# Shaping a minibinder against 1,2-epoxyphenylacetyl-CoA isomerase

The starting design is a helical minibinder of 66 residues with no reliably modelled position on its target, 1,2-epoxyphenylacetyl-CoA isomerase from Pseudomonadota. However plausible they seem, all structures and binding effects here are computed, not measured.

Target sequence: MTAPQTAPQIKHYPQLETERQGNVLIVRLDNEAARNSLTREIRYSLREVTREVQDDYSIRAIYLTGKGPTFCAGGDLRMLTESKAPMERHRRFRHAASFMPQLMTLDRPVVCGVRGVAIGGGMGLALMADTIVAGNSAQFMAGFFRLGVVPDCLTLFTLPRLIGLAKARAFFYANTTWDTQEALANGIVSQVVDDEDVDAVGIALAHKYAEGPAEVMGLAKTVMLKSFESSLTEMMDYEDYAQVLAQSGPEFEEGLSALIDKRKPDYGAAARRAGFSDGMPKAKE

Starting design: SDEEALRRIDENIEKPDSARALFRYGQKMQAGMLSPEDARAAKRILRKYRKSKNPYIKLVVRLFLN

The two are predicted to dock like this:
Amino acid sequence: MTAPQTAPQIKHYPQLETERQGNVLIVRLDNEAARNSLTREIRYSLREVTREVQDDYSIRAIYLTGKGPTFCAGGDLRMLTESKAPMERHRRFRHAASFMPQLMTLDRPVVCGVRGVAIGGGMGLALMADTIVAGNSAQFMAGFFRLGVVPDCLTLFTLPRLIGLAKARAFFYANTTWDTQEALANGIVSQVVDDEDVDAVGIALAHKYAEGPAEVMGLAKTVMLKSFESSLTEMMDYEDYAQVLAQSGPEFEEGLSALIDKRKPDYGAAARRAGFSDGMPKAKE
Amino acid sequence: SDEEALRRIDENIEKPDSARALFRYGQKMQAGMLSPEDARAAKRILRKYRKSKNPYIKLVVRLFLN
């Protein structure tokens, strides 16, 4: 038991719940009646959870899913009909979207499990995860242009990066629906399993990632997000400096020691001994 | 407190632990997780050391200061 406190309790937020399992935090959308549509409540709950994860280094990976047979049926119609003033609409939209950069840049691995539909903004939420495990029933759906809205929830950022610009344009313009085999073939999901196995497989994958060096993995994720907008020379500099910083840390020390000793590294324990459990270096006496 | 942590980072800027801590503050700032006061304080530190030759600090400045 490497995590502080081993009380795997369900914690409730508006239309969202979390469950701690050792080094993994399970995050479940909890608004089945509305097919887990991205209400203001779910958006704010995601924002609060990502803030809590940012400050809790005992959480080393996340599993994100939806309760019930549907992952997320898209945006909340009530939010679409609320504002008439353009500047007020921009402010409200930006505030409700504030969880998105937090989740996209979160320095822990995020595994998403998808059953049923991931529609529009719901697909966007799934694509914010690092990997997707999909059930056989999963459908990934555009549909923004049926409503006359711009694709959102970062799909204009994520989808071209995942499938290339030409396929992304075709997907959006045609209001495409992909089943799980099409999603797998085009590279937006990493594996397909039976619907009943999605959570077990996704949680196991999150635990596998949680065994890794979370600080170094987070550094790599941050640099990797720069790759599409940076020159080769900039990326070489990022890589050089990131490596120097990583090799100064306790995770590298543990990895090297474990290699020399021919044992399995325990990166969580190494981080705790170094005083990184709250994200701050230990004060020296 | 965030104010005390940022002061410690500044006082110990040459140490890699301070660079790792500042990196985490850079992430919080980028994600909108800091108060306006703490975001300004973090940005002041990044600007103070923007020309540092310390490779740990160069990374953090390059990543989080536009």

Each variant is made from the best design so far, the parent sequence, and compared with it. Residues belong to the binder unless marked as the target's.

## 1. p.Leu59Arg

Problem: What happens when p.Leu59Arg puts a charge in helix 4?

Solution: Predicted affinity is lower. Neither design settles convincingly on the target, so contacts cannot explain why. Leucine stays.

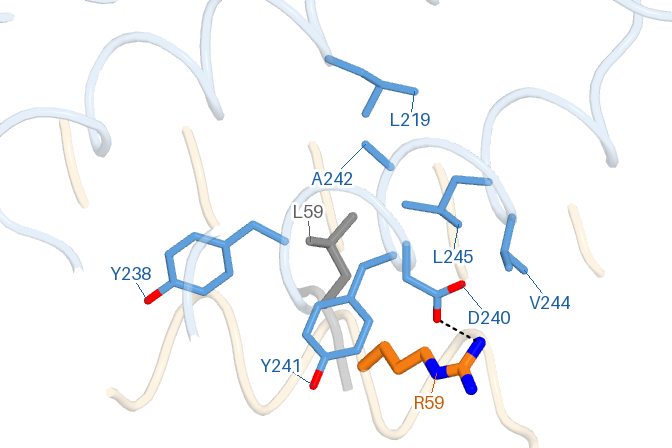
Substitution p.Leu59Arg, with the old side chain gray, the new one orange, and target residues including Tyr238, Tyr241 and Leu245 blue. Here and below, any dashes link polar atoms that lie close in one sampled model; the text follows the consensus of the predictions, so the two can differ.

## 2. p.Arg20Ile

Problem: How does helix 2 take a branched hydrocarbon, through p.Arg20Ile?

Solution: The substitution is expected to hurt and is dropped. It removes a charge and hydrogen-bond donors, but their partners, if any, are uncertain.

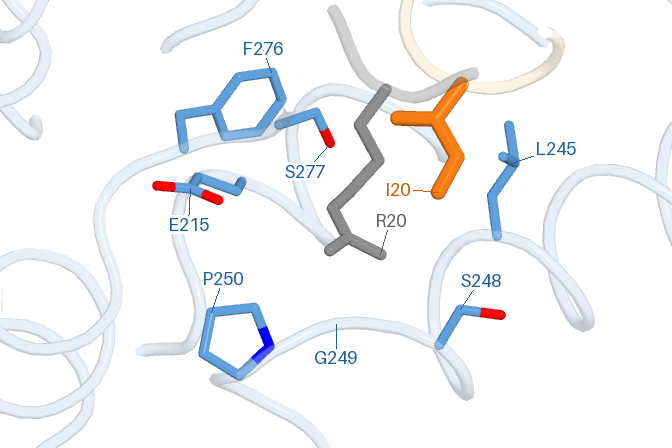
Substitution p.Arg20Ile with target Glu215, Leu245 and Phe276.

## 3. p.Arg8Val

Problem: Does it matter if p.Arg8Val shortens and neutralizes a helix 1 side chain?

Solution: Predicted affinity is about the same, and the binder's placement remains unresolved. Arginine is retained.

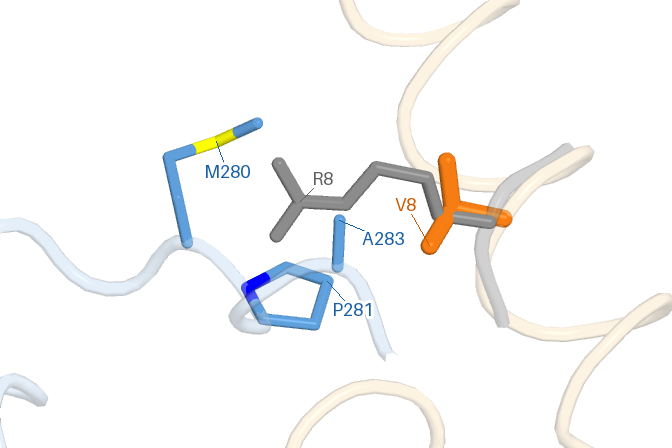
Substitution p.Arg8Val with target Met280, Pro281 and Ala283.

## 4. p.Ala21Tyr and p.Met33Leu

Problem: What comes of pairing p.Ala21Tyr in helix 2 with p.Met33Leu in a loop?

Solution: The predicted effect is roughly neutral. Adding a ring and a branched chain yields no dependable binding mode, and neither is kept.

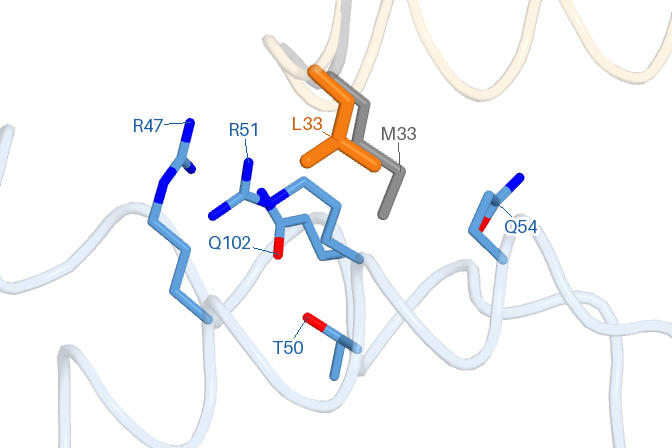
Substitution p.Met33Leu with target Arg51, Gln54 and Gln102.

## 5. p.Asp17Phe

Problem: How does p.Asp17Phe fare, trading an acid for an aromatic ring early in helix 2?

Solution: It brings a predicted loss, with no trustworthy interface to interpret. The parent sequence stands.

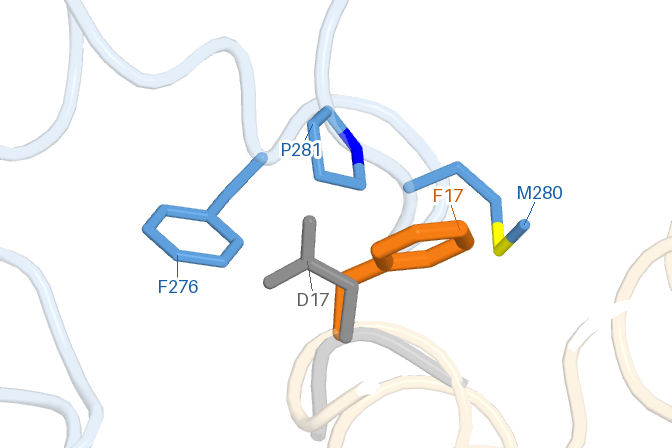
Substitution p.Asp17Phe with target Phe276, Met280 and Pro281.

## 6. p.Phe23Tyr

Problem: What does the added hydroxyl of p.Phe23Tyr do in helix 2?

Solution: Predicted affinity is essentially unchanged. With docking still uncertain, the hydroxyl has no identifiable partner, and phenylalanine remains.

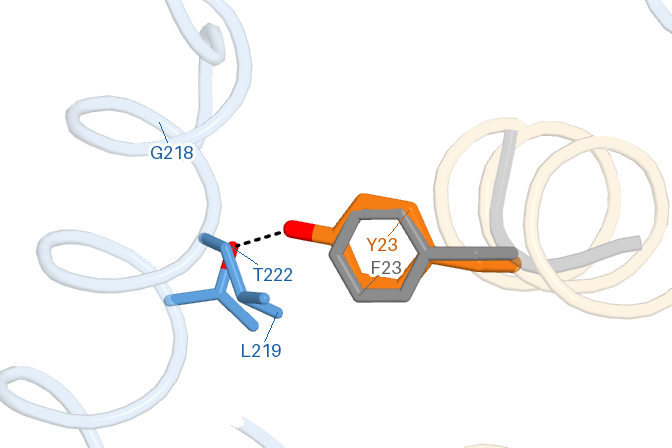
Substitution p.Phe23Tyr with target Gly218, Leu219 and Thr222.

## 7. p.Pro55Phe

Problem: What if p.Pro55Phe replaces the rigid proline in helix 4 with a larger aromatic residue?

Solution: The predicted effect is negative, so proline stays. It may help start the helix, though neither design is placed well enough to offer evidence from contacts.

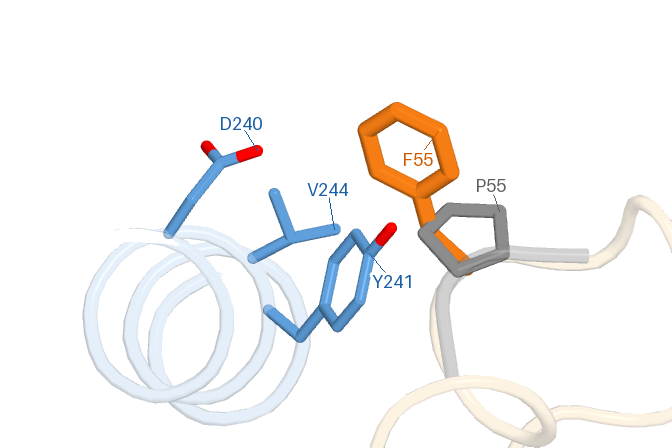
Substitution p.Pro55Phe with target Asp240, Tyr241 and Val244.

## 8. p.Met33Glu

Problem: How does an acid compare with a nonpolar loop residue in p.Met33Glu?

Solution: Glutamate gives lower predicted affinity and is discarded. Burying a charge can be costly, but without a settled interface that explanation is conjecture.

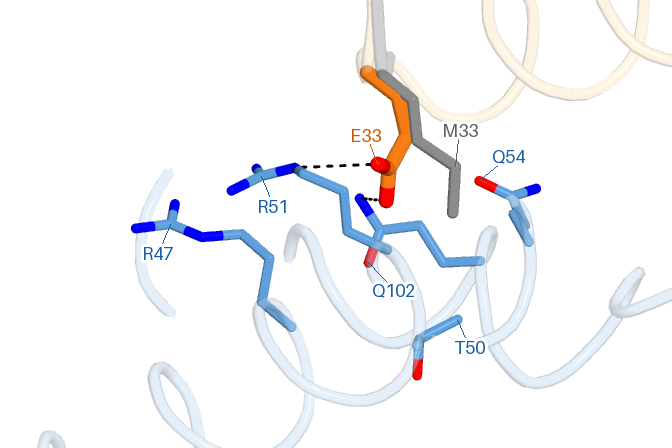
Substitution p.Met33Glu with target Arg47, Arg51 and Gln54.

## 9. p.Tyr56Met

Problem: What follows when p.Tyr56Met swaps a ring in helix 4 for a flexible chain?

Solution: A large predicted gain follows, and this variant becomes the parent sequence. The binder now has a well-defined position, with Met56 against target Val244 and Leu245. Methionine probably adapts to this hydrophobic helical surface more easily than the broad, hydroxyl-tipped tyrosine.

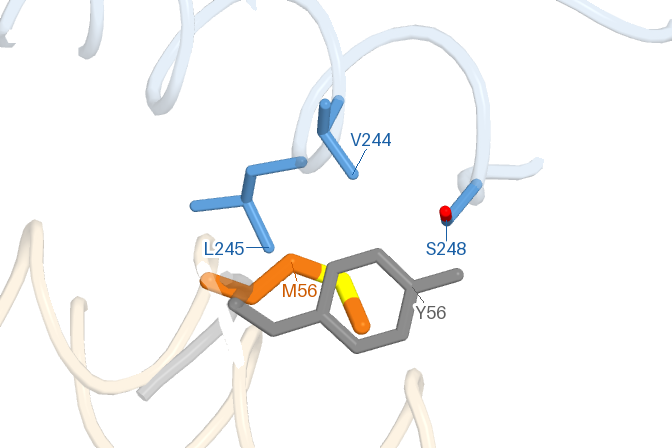
Substitution p.Tyr56Met with target Val244, Leu245 and Ser248.

## 10. p.Pro16Gln and p.Arg20Leu

Problem: What is the joint effect of p.Pro16Gln and p.Arg20Leu in helix 2?

Solution: Predicted affinity is far lower, and both are dropped. In the parent sequence, Pro16 rests on target Ser248. Arg20 forms a salt bridge with target Glu215, touches target Pro250 and hydrogen-bonds to the backbone of target Ala274. The variant loses its clear placement altogether. Leucine cannot supply those polar links, but removing proline may also be responsible.

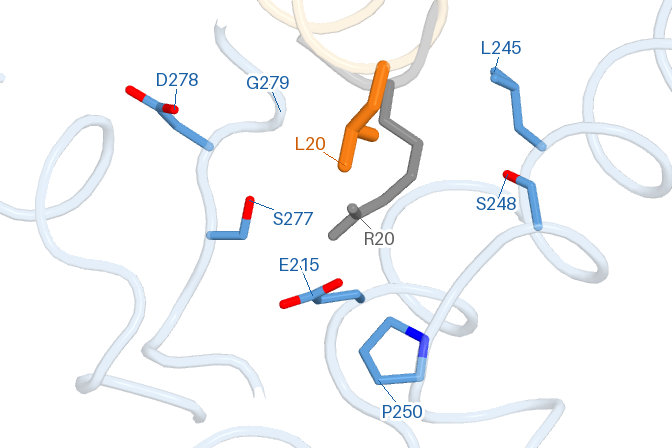
Substitution p.Arg20Leu with target Glu215, Leu245 and Pro250.

## 11. p.Phe23Tyr

Problem: How does p.Phe23Tyr behave now that Met56 is present?

Solution: This time it is expected to hurt, and is rejected. Phe23 lies against target Leu219, Thr222 and Leu245; tyrosine keeps the leucine contacts and hydrogen-bonds to the threonine. Elsewhere, Arg62 gains packing against target Asp237 and Tyr241, while Ile9 and Ala21 lose target Met280. The new bond may not repay that rearrangement or the cost of stripping water from the hydroxyl, penalties that perhaps arise only in a formed interface.

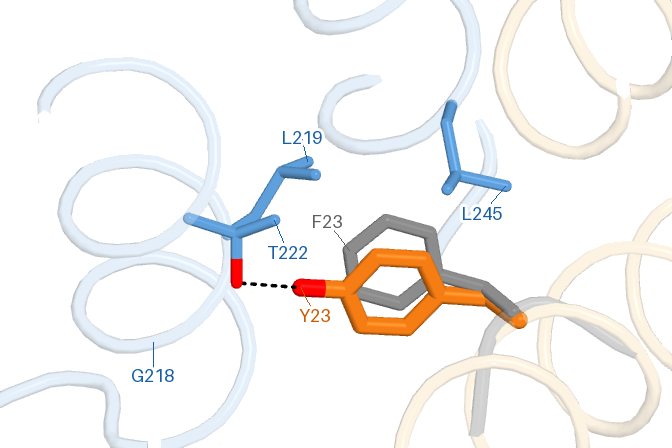
Substitution p.Phe23Tyr with target Leu219, Thr222 and Leu245.

## 12. p.Ala21Ser

Problem: What happens when p.Ala21Ser makes a small helix 2 residue polar?

Solution: The result is a predicted loss, so alanine stays. Ala21 touches target Met280, whereas serine finds no lasting partner, although Arg62 gains contact with target Tyr241. A methyl group probably suits the nonpolar methionine better, and alanine also favors helices more than serine does.

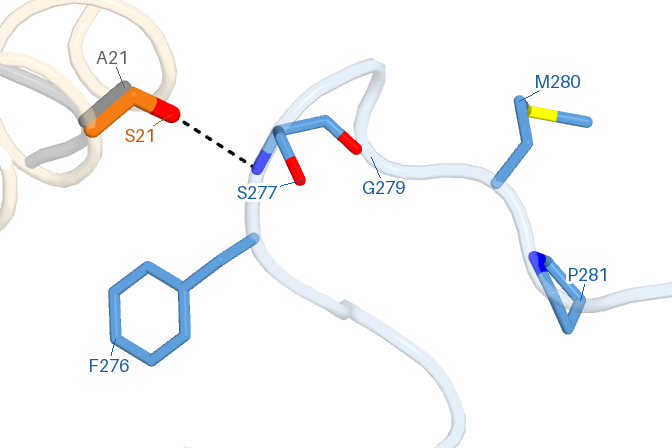
Substitution p.Ala21Ser with target Phe276, Met280 and Pro281.

## 13. p.Arg20Trp and p.Lys43Arg

Problem: How do p.Arg20Trp in helix 2 and p.Lys43Arg in helix 3 fare together?

Solution: Predicted affinity is higher, and both enter the parent sequence. Trp20 gives up arginine's salt bridge but spreads over target Glu215, Leu219, Leu245 and Phe276, hydrogen-bonding to the backbone of target Leu245. Arg24 gains hydrogen bonds to the target backbone at Phe276 and Gly279, and Asp17 reaches target Lys282. In exchange, Ile9 and Ala21 lose target Met280, and Phe23 loses target Leu245.

Position 43 has no persistent contact before or after. Tryptophan, combining a wide nonpolar face with a hydrogen-bond donor, is the likelier contributor, but no variant isolates it.

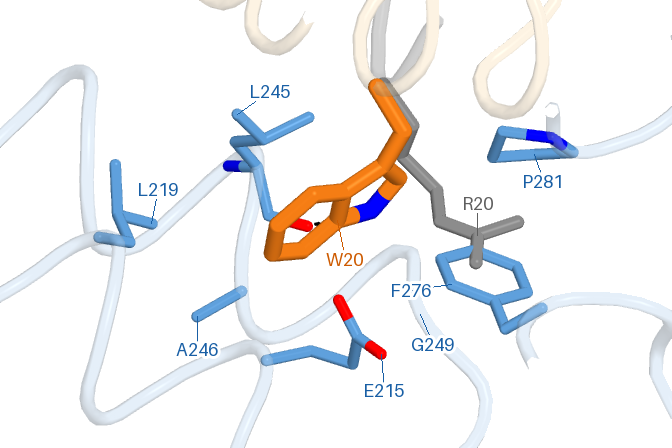
Substitution p.Arg20Trp with target Glu215, Leu219, Leu245 and Phe276.

## 14. p.Tyr25Gln and p.Arg62Leu

Problem: What if p.Tyr25Gln removes a ring from helix 2 while p.Arg62Leu removes a charge from helix 4?

Solution: The predicted effect is negative, and neither is kept. Gln25 loses tyrosine's contact with target Met280. Leu62 still touches target Tyr241 but forfeits the salt bridge to target Asp237. Arg24 also releases target Gly279 and Met280. Glu4, Ala5 and Arg8 now reach that methionine, apparently without compensating. Either substitution could be to blame.

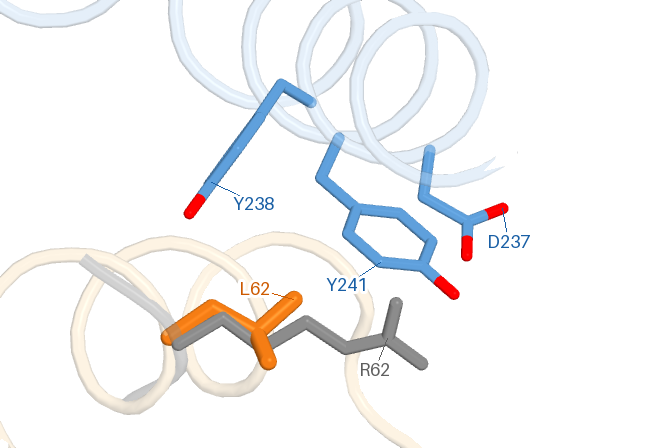
Substitution p.Arg62Leu with target Asp237, Tyr238 and Tyr241.

## 15. p.Asp17Asn

Problem: What does p.Asp17Asn do by turning a helix 2 acid into a similarly sized amide?

Solution: It is expected to help and is carried forward. Asp17 lies along target Lys282, Ala283 and Lys284, hydrogen-bonding to the last one's backbone. Asn17 instead meets target Phe276, Pro281 and Lys282, bonding to that lysine's backbone. Lys15 gains target Ala283, and Ala21 regains target Met280. An amide both donates and accepts hydrogen bonds, which may suit this target loop better than aspartate or the phenylalanine tried earlier.

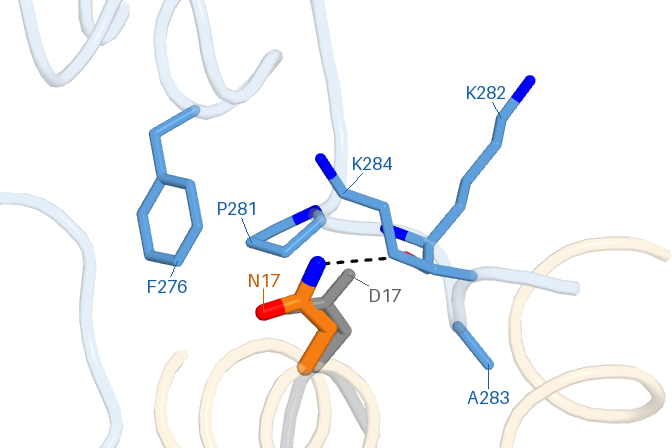
Substitution p.Asp17Asn with target Phe276, Pro281, Lys282 and Lys284.

## 16. p.Pro16Trp and p.Met56Leu

Problem: What results from adding bulk to helix 2 with p.Pro16Trp and branching to helix 4 with p.Met56Leu?

Solution: The predicted loss is large, and the parent sequence stands. Trp16 keeps proline's contact with target Ser248 and adds target Gly249, Pro250 and Phe276. Leu56, like methionine, touches target Val244 and Leu245. However, Arg8 loses target Lys282, while Asn12 and Lys15 lose target Ala283. Tryptophan might displace that loop, or leucine might fit less well; their effects cannot be separated.

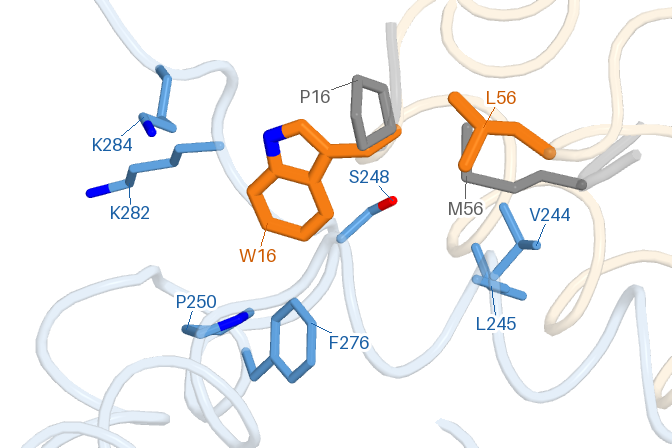
Substitutions p.Pro16Trp and p.Met56Leu with target Val244, Leu245, Ser248 and Phe276.

## What the target wants from a binder

The best design overall is variant 15, carrying p.Asp17Asn, p.Arg20Trp, p.Lys43Arg and p.Tyr56Met. Its interface is confidently modelled, and its predicted affinity is far higher than the starting design's.

Final sequence: SDEEALRRIDENIEKPNSAWALFRYGQKMQAGMLSPEDARAARRILRKYRKSKNPMIKLVVRLFLN

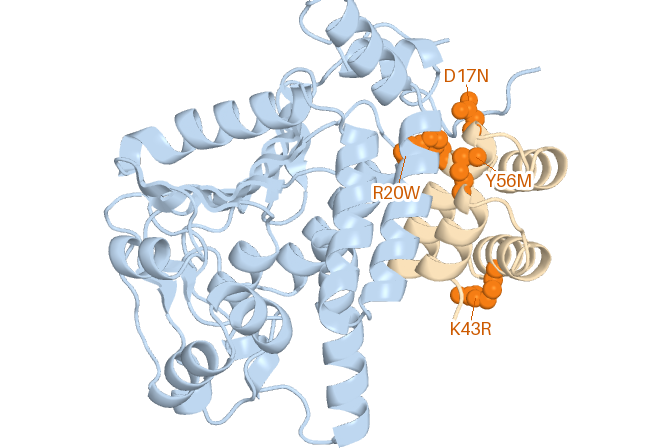
The whole final complex, with the target pale blue, the binder pale orange and side chains that differ from the start as orange spheres.

Binder helices 2 and 4 carry most of the interface. In helix 4, the predictions favor flexible, nonpolar Met56 against target Val244 and Leu245. Pro55, Leu59 and Leu63 extend the packing over target Tyr238 and Tyr241, and Arg62 pairs with target Asp237.

In helix 2, they favor a small neutral amide at 17 for the target loop's backbone, alanine at 21 beside target Met280, and phenylalanine at 23 against target Leu219. Tryptophan at 20 appears to span the target's helices and loop, supported by Arg24, which pairs with target Glu215.

The predictions argue against arginine at 59, glutamate at 33, isoleucine at 20 and phenylalanine at 17 or 55, though these were tried only while placement was uncertain. They also disfavor serine at 21 and tyrosine at 23. Keeping Pro16, Tyr25 and Arg62 looks prudent, on evidence from paired substitutions alone.